# Side-chain replacements in a nanobody designed against a Bacillota pyruvate kinase

Target, pyruvate kinase from Bacillota (possibly a single domain): MIKGIIDRFECDLAVIEVDGHTVEYPKYLLPAEAEAGDVVIINGNQFTLDKEETKKRKQEIDELMNDLFED

Starting nanobody: EVQLVESGGGLVQPGGSLRLSCAASGGTLSIYLIGWFRQAPGKEREFVAAIVSSYGKTAYADSVKGRFTISADNSKNTAYLQMNSLKPEDTAVYYCAKYNGSGPFDWGQGTLVTVSS

The two are predicted to dock like this:
């Protein structure tokens, strides 16, 4: 079981960051709704979105952006 | 380890433009918060602009809104700060920074921007 974060899509490839490195996977292996920034769990050829972890990351980033505007 | 290298600084007249670049190695930029900060002589480092390109989010300090634009080219693993309508008050060393989700920011070495007649 491998956890990664989708960096971007290029043509028929998904570029995913895993443990600080980028790895390319065929795009068709990912769920159709997958977007850049989504956390994905890779188990063999099964790719599933971790919606809860993705939500946590977005909330943490929102908090950081708000802190940058602090008086 | 991630290394950030800024470039594009220089001497420019008031009203002029410069584009700063922040190239990253050892990791990606698109899923992390990438920020530009600046430090003028005798002043504390201050926030200028930030982007998280994978989530389509940007933020700007009030002093630069409408004049500066932060962007990223994820295929080049590079973030940019387009600075227009430059003022003498913008003179500073500009730093690129990456937040990796925990701990302190990773900082570049800085690039000097001088806005002077």
């Amino acid at each position: 079981m491998i956890k990664g974060i989708i960096d971007r899509f290029e043509c028929d490839l998904a570029v995913i960051e895993v443990d600080g490195h980028t790895v390319e996977y065929p795009k068709y292996l990912l769920p159709a709704e997958a977007e850049a920034g989504d956390v994905v769990i890779i188990n063999g050829n099964q790719f599933t979105l971790d919606k809860e972890e993705t939500k946590k990351r977005k909330q943490e980033i929102d908090e950081l952006m708000n802190d940058l505007f602090e008086d | 380890e991630v290394q950030l290298v800024e470039s594009g600084g220089g001497l420019v007249q008031p009203g002029g433009s410069l584009r700063l670049s922040c190239a990253a190695s050892g990791g990606t930029l698109s899923i992390y918060l990438i920020g530009w900060f600046r430090q003028a002589p005798g002043k504390e480092r201050e926030f200028v602009a930030a982007i998280v390109s994978s989530y389509g989010k940007t933020a700007y300090a009030d002093s630069v809104k409408g004049r500066f634009t932060i962007s990223a080219d994820n295929s080049k693993n590079t973030a940019y700060l387009q600075m227009n309508s430059l003022k003498p008050e913008d003179t500073a060393v500009y730093y690129c920074a990456k937040y990796n989700g925990s701990g302190p920011f990773d900082w570049g070495q800085g690039t000097l921007v001088t806005v002077s007649s």

The site has two parts. Target strands carrying I5, D7 and E17 face the binder's CDR1 loop, while nearby target A36 and G37 meet CDR2. A helical stretch from target R57 to F69 offers a largely hydrophobic surface to all three CDRs and the framework.

All structures and binding effects described here are computed, and none has been measured. Numbering is sequential along each chain and follows no antibody scheme. Residues belong to the binder unless marked as the target's. Each variant is made from, and compared with, the best design so far, called the parent.

## CDR1 and the target strands

I31N+Y32W alters adjacent CDR1 residues. I31 rests against target I5 and E17, and Y32 hydrogen-bonds to that same glutamate. Given these replacements, the variant is expected to far surpass the starting design in binding, and it becomes the parent. N31 adds hydrogen bonds to target E17 and the backbone of target I5, while W32 keeps the tyrosine's contacts. The small amide plausibly satisfies polar groups that isoleucine cannot, though either replacement could contribute.

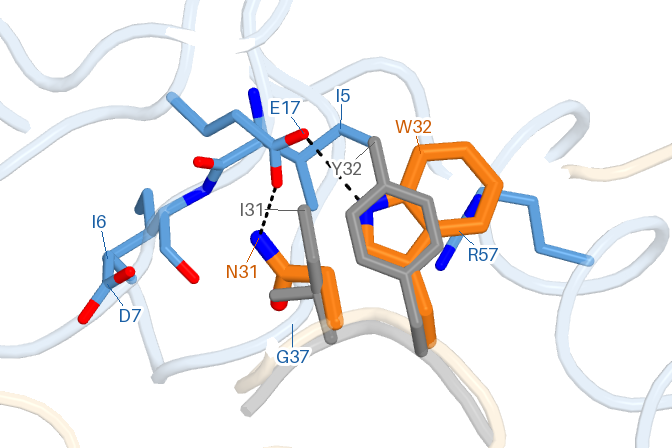
I31N+Y32W near target I5, E17 and R57, with old side chains in gray, new ones in orange and target residues in blue. Here and below, any dashes link polar atoms that lie close in one sampled model; the description keeps to bonds found in a majority of the models.

S30F+Y99F replaces a CDR1 serine that hydrogen-bonds to target D7 and a CDR3 tyrosine lying against target L64. With this pair, the binder is predicted to bind much less tightly. F99 keeps its contact, but F30 trades the hydrogen bond for packing against target D7 and A36, and N31 and Y55 each lose a hydrogen bond. A ring at position 30 may crowd this polar patch.

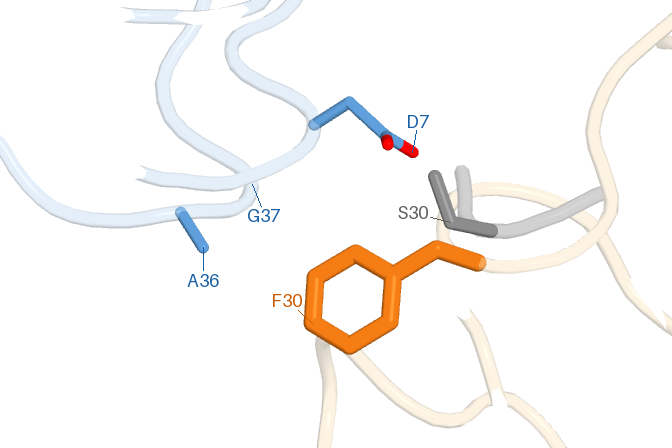
S30F beside target D7, A36 and G37.

T28R+S54A changes T28 in CDR1, which hydrogen-bonds to target E17 and touches target H21, and S54 in CDR2, which contacts target A36. Predicted affinity improves over the parent, and both replacements are carried forward. R28 forms a salt bridge with target D7 and lies along target E17 and T22. A54 keeps the serine's contact, and N31 gains a hydrogen bond to the backbone of target I6. The new charge pair probably outweighs repulsion from nearby target R8.

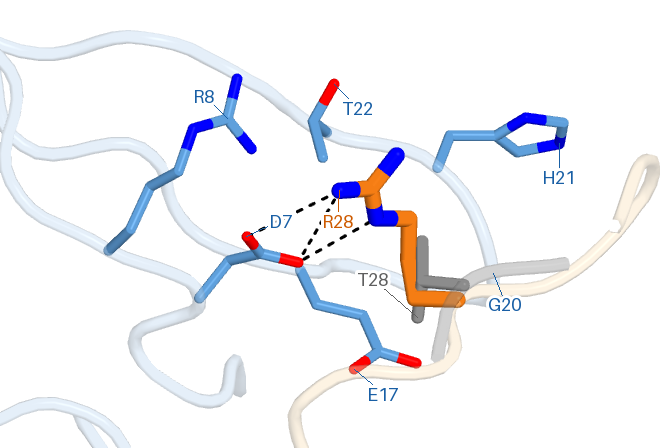
T28R among target D7, R8, E17, H21 and T22.

G27Q+N31Y replaces a CDR1 glycine that grazes target G20 and the asparagine that hydrogen-bonds to target E17 and the backbone of target I6 and G37. Benchmarked against the parent, the variant ranks far lower for predicted binding. Q27 finds no lasting contact. Y31 still bonds to target E17 but not to those backbone groups, and W32 loses its hold on the glutamate, suggesting that the ring fits poorly.

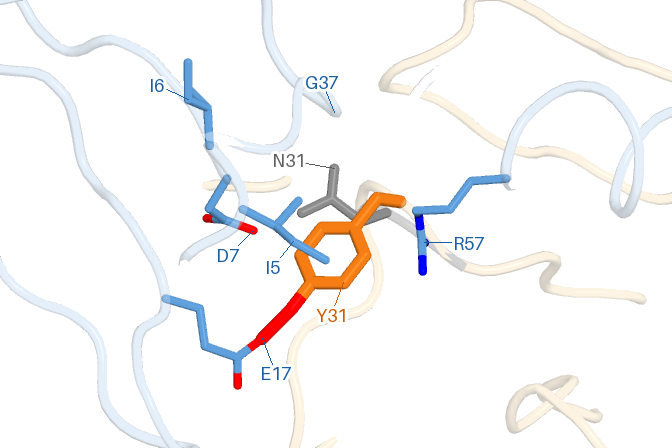
N31Y with target I5, I6, E17 and G37.

## The helical surface and neighboring strands

V52D+Y99R introduces charges at V52 in CDR2, which touches target I61, and Y99, which in this parent contacts target L64 and hydrogen-bonds to target E60. Compared with the parent, the binder shows a large loss of computed affinity. No reliable bound arrangement emerges, so the new contacts are unknown. Burying an aspartate against a hydrophobic side chain is one plausible cost.

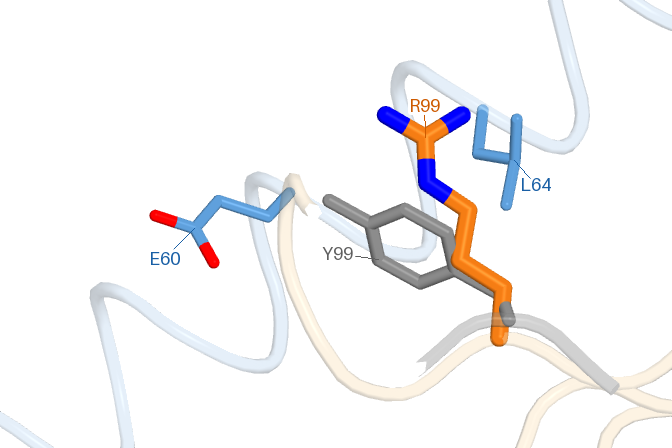
Y99R with target E60 and L64.

R28T+W32Y restores two starting residues, removing the arginine paired with target D7 and the tryptophan bonded to target E17. The variant is expected to fall far short of the parent in binding. T28 and Y32 both touch and hydrogen-bond to target E17, so the missing salt bridge is the most evident explanation, although the smaller ring may also matter.

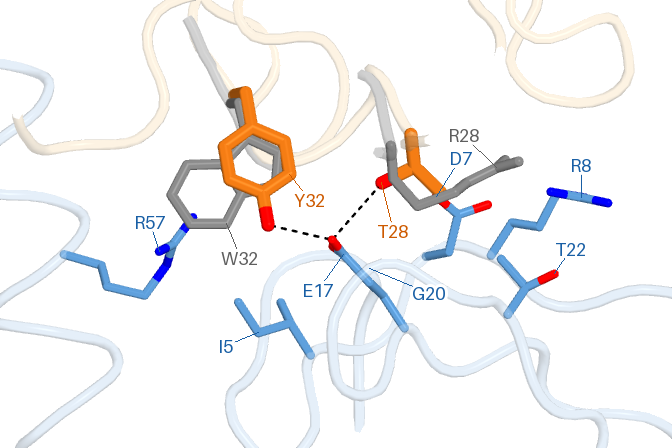
R28T+W32Y near target D7, R8, E17 and T22.

W32Q+Y55W changes two aromatic residues. W32 engages target E17, while Y55 in CDR2 lies against target G37, K58 and I61 and hydrogen-bonds to target R57 and the backbone of target G37. In the model, the binder appears to bind much less tightly. Q32 only brushes target R57, and W55 keeps the helix packing without the hydrogen bonds. N31 and V52 also lose contacts. Both replacements probably weaken the polar network.

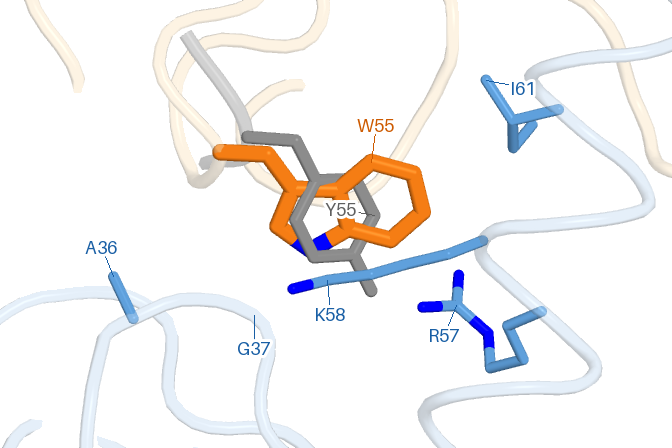
Y55W among target G37, R57, K58 and I61.

R28K+A54L exchanges the arginine bridging to target D7 for another cation and enlarges the alanine resting on target A36. Predicted affinity is greatly diminished versus the parent. K28 reproduces the arginine's contacts, but L54 shifts onto target D7 and G37, N31 loses its bond to target I6, and W32 leaves target E17. The leucine may displace CDR1; a salt bridge alone evidently does not preserve the interface.

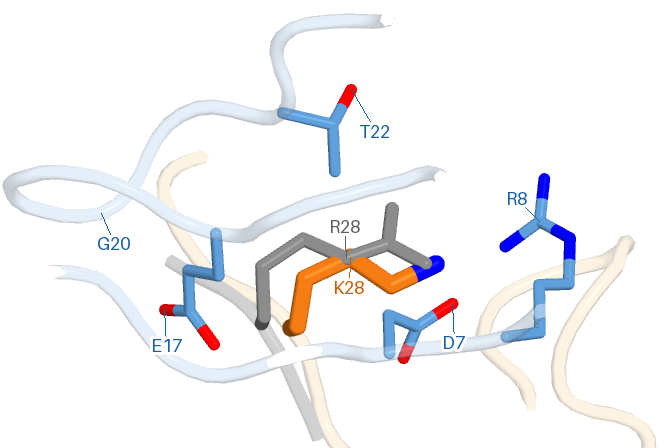
R28K beside target D7, R8, E17 and T22.

R28T+K57T removes two positive charges: R28 pairs with target D7, and K57 in CDR2 with target D62. Against the parent, this variant ranks far lower for modelled binding. T28 hydrogen-bonds to target E17, T57 hardly reaches target M65, and N31 loses its bond to target I6. The likely cost is leaving both target aspartates without their cationic partners.

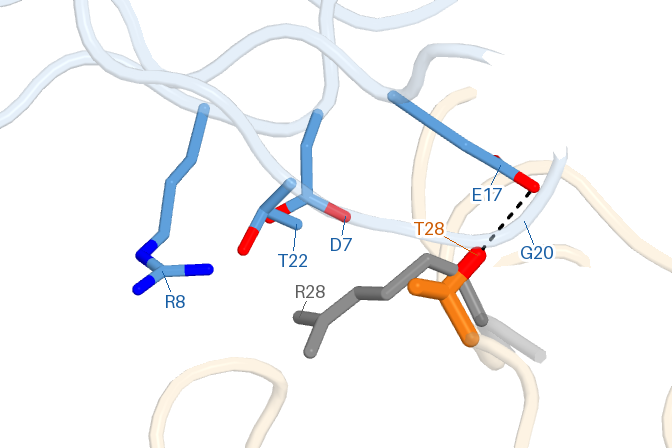
R28T near target D7, R8 and E17.

L33F+V52S alters L33 in CDR1, which nestles among target L64, M65 and L68, and V52, which meets target I61. Relative to the parent, the binder shows a large predicted loss of affinity. It cannot be placed on the target with confidence. Phenylalanine may be too bulky and serine too small and polar for this surface, but their effects cannot be separated.

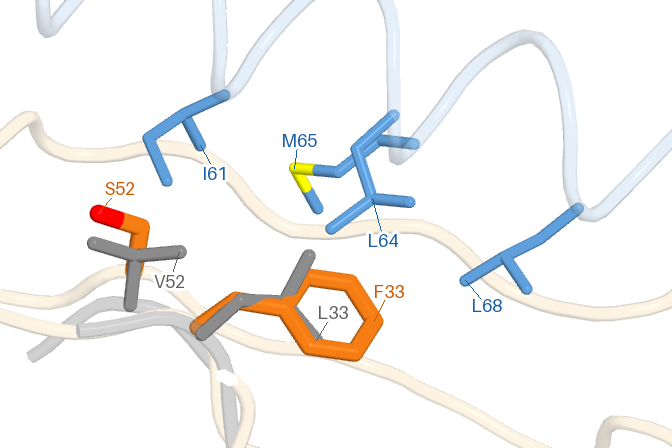
L33F+V52S with target I61, L64, M65 and L68.

## CDR1 and the target's acidic residues

R28L+N31I puts hydrophobic side chains in place of the arginine paired with target D7 and the asparagine bonded to target I6, E17 and G37. Given this pair, binding is expected to fall far below the parent's. L28 rests on target D7 and E17. I31 keeps the bond from its own backbone to target R57 but makes none through its side chain. Packing seems a poor substitute for polar pairing here.

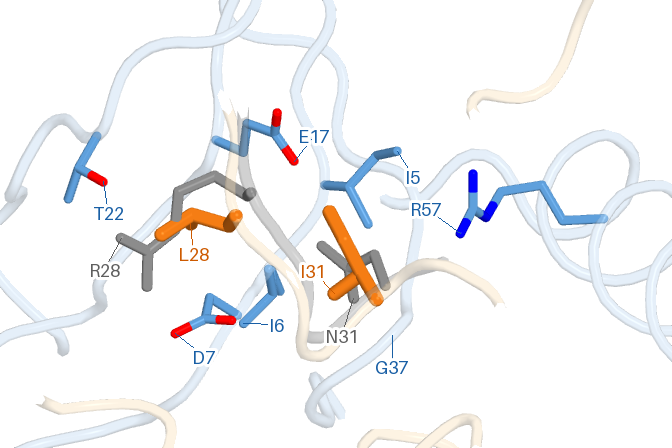
R28L+N31I among target I5, I6, D7, E17 and G37.

N31F+K57N replaces the same hydrogen-bonding asparagine and the lysine paired with target D62. With these replacements, the binder is predicted to bind far less tightly. F31 lies against target I5, D7 and E17 without hydrogen bonds, and W32 disengages. N57 exchanges the salt bridge for a hydrogen bond and touches target I61 and M65. New contacts elsewhere, including L33 and A50 with target F69, apparently fail to repay the polar losses.

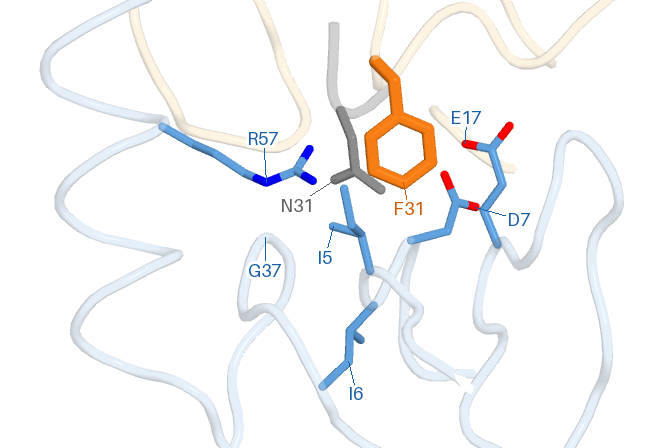
N31F beside target I5, D7 and E17.

G26S+R28T changes a CDR1 glycine that skims target G20, together with the arginine bridging to target D7. Computed affinity is sharply diminished versus the parent. S26 makes no stable contact, T28 touches target D7 without a charge to match it, and N31 loses its bond to target E17. The repeated losses with T28 point to the arginine's value, though each includes a second replacement.

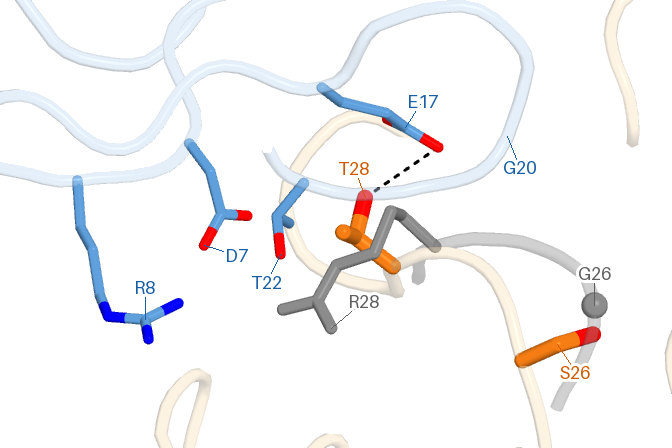
G26S+R28T near target D7, E17 and G20.

## CDR3 and the adjoining loops

I34V+Y99H shortens I34, a CDR1 residue with no persistent target contact, and replaces the tyrosine that touches target L64 and hydrogen-bonds to target E60. Benchmarked against the parent, the variant ranks higher for predicted binding and becomes the new parent. V34 also makes no persistent contact, and H99 keeps the packing but lacks the hydrogen bond. These contacts do not explain the gain.

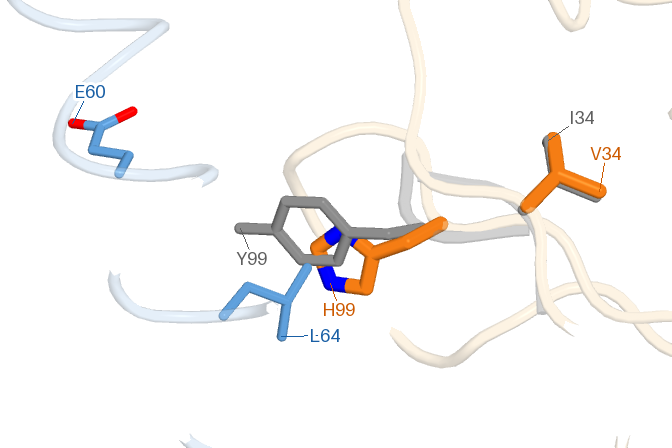
I34V+Y99H with target E60 and L64.

K57L+P104G replaces the lysine paired with target D62 and a CDR3 proline that has no steady partner on the target. In comparison to the parent, the binder shows a large loss of predicted affinity. The model gives no dependable complex. Losing the salt bridge and making CDR3 more flexible are both possible causes.

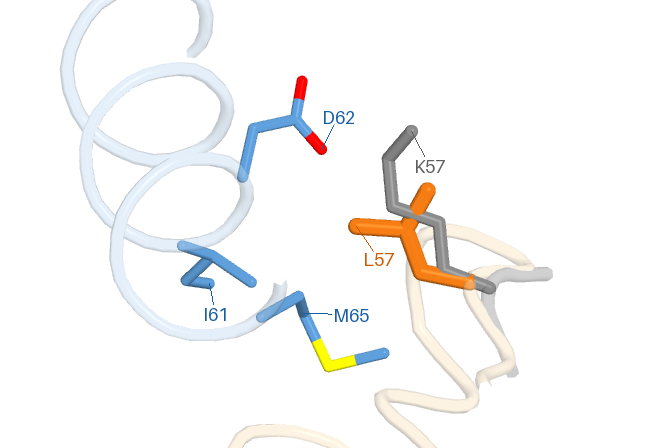
K57L with target I61, D62 and M65.

S102G+F105W changes two CDR3 residues, neither in stable contact with the target. The variant is expected to roughly equal the parent in binding, and the parent is kept. G102 remains unengaged and W105 only grazes target L68, consistent with tolerant positions at the edge of the interface.

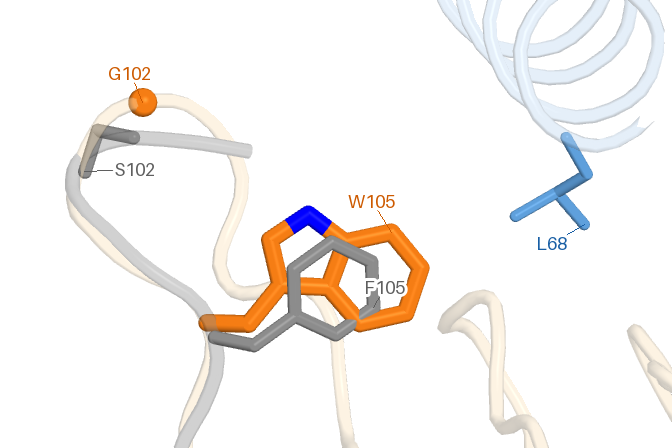
S102G+F105W with target L68.

R28L+W32P replaces the CDR1 arginine paired with target D7 and the tryptophan bonded to target E17. With this pair, the modelled binder appears to bind much less tightly. L28 keeps the packing on target E17 and T22 without the salt bridge, and P32 touches target I61 instead of the glutamate. N31 loses its contacts with target I5, I6 and R57, suggesting that proline reshapes the loop.

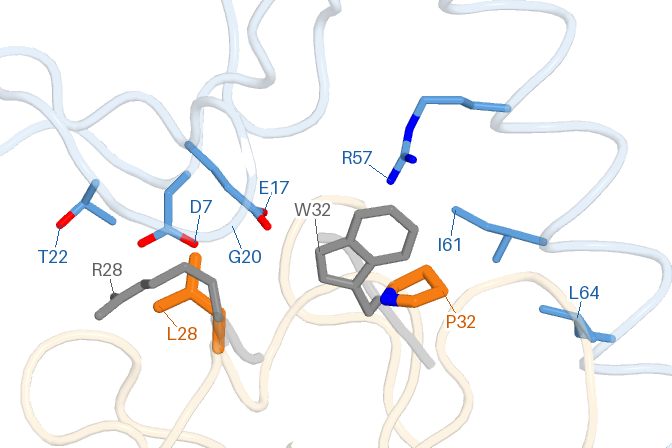
R28L+W32P among target D7, E17, T22 and I61.

G103N+F105W enlarges two CDR3 residues that lack persistent target contacts. Predicted affinity stays at about the parent's level, and neither replacement is carried forward. N103 finds no partner, while W105 settles against target L68 as L33 loses contact with it. One hydrophobic contact may simply substitute for another.

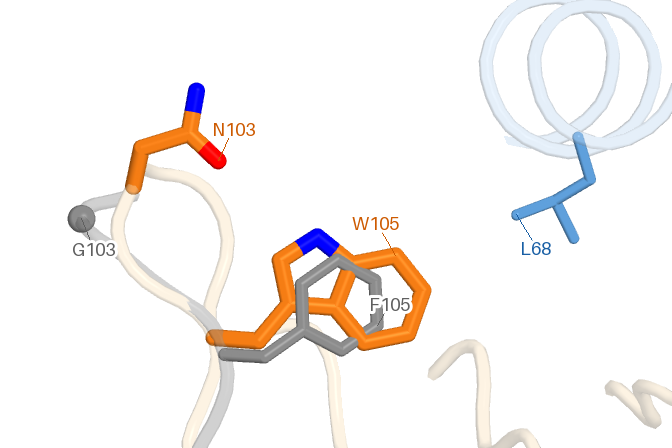
G103N+F105W with target L68.

## The whole interface

The best design carries T28R+I31N+Y32W+I34V+S54A+Y99H. It is predicted to bind far better than the starting nanobody, and its interface is modelled with confidence.

Final sequence: EVQLVESGGGLVQPGGSLRLSCAASGGRLSNWLVGWFRQAPGKEREFVAAIVSAYGKTAYADSVKGRFTISADNSKNTAYLQMNSLKPEDTAVYYCAKHNGSGPFDWGQGTLVTVSS

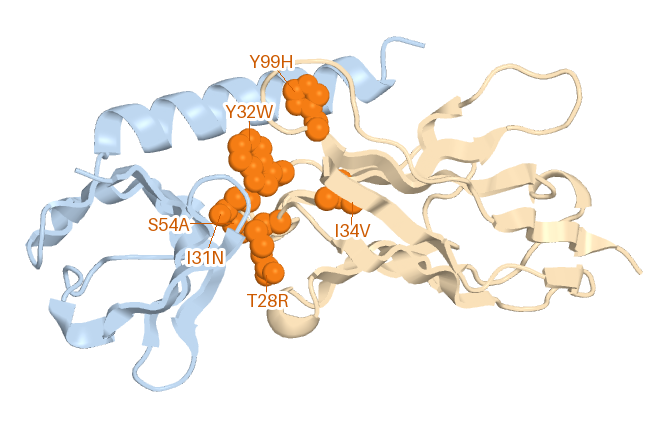
The final complex, with the target in pale blue, the binder in pale orange and side chains that differ from the start as orange spheres.

Because replacements come in pairs, preferences at single positions are inferences. At the target strands, the predictions favor specific polar partners: arginine at binder position 28 and serine at 30 for target D7, asparagine at 31 for the strand backbone and target E17, and tryptophan at 32 to cover and hydrogen-bond to that glutamate. Position 54 appears best kept small, and tyrosine at 55 links target G37 to the helical stretch.

Along that stretch, the predictions favor aliphatic L33 and V52 against target I61, L64, M65 and L68, with the unchanged F47 and A59 covering target F69. Lysine at 57 supplies a charge partner for target D62, and histidine at 99, accompanied by V34, is favored beside target L64. Positions 102, 103 and 105 tolerate the replacements tried without clear benefit.

The predictions argue against bulky residues at 30, 31 or 54, a nonpolar residue at 31, glutamine or proline at 32, polar residues at 52, and removal of the positive charge at 28 or 57.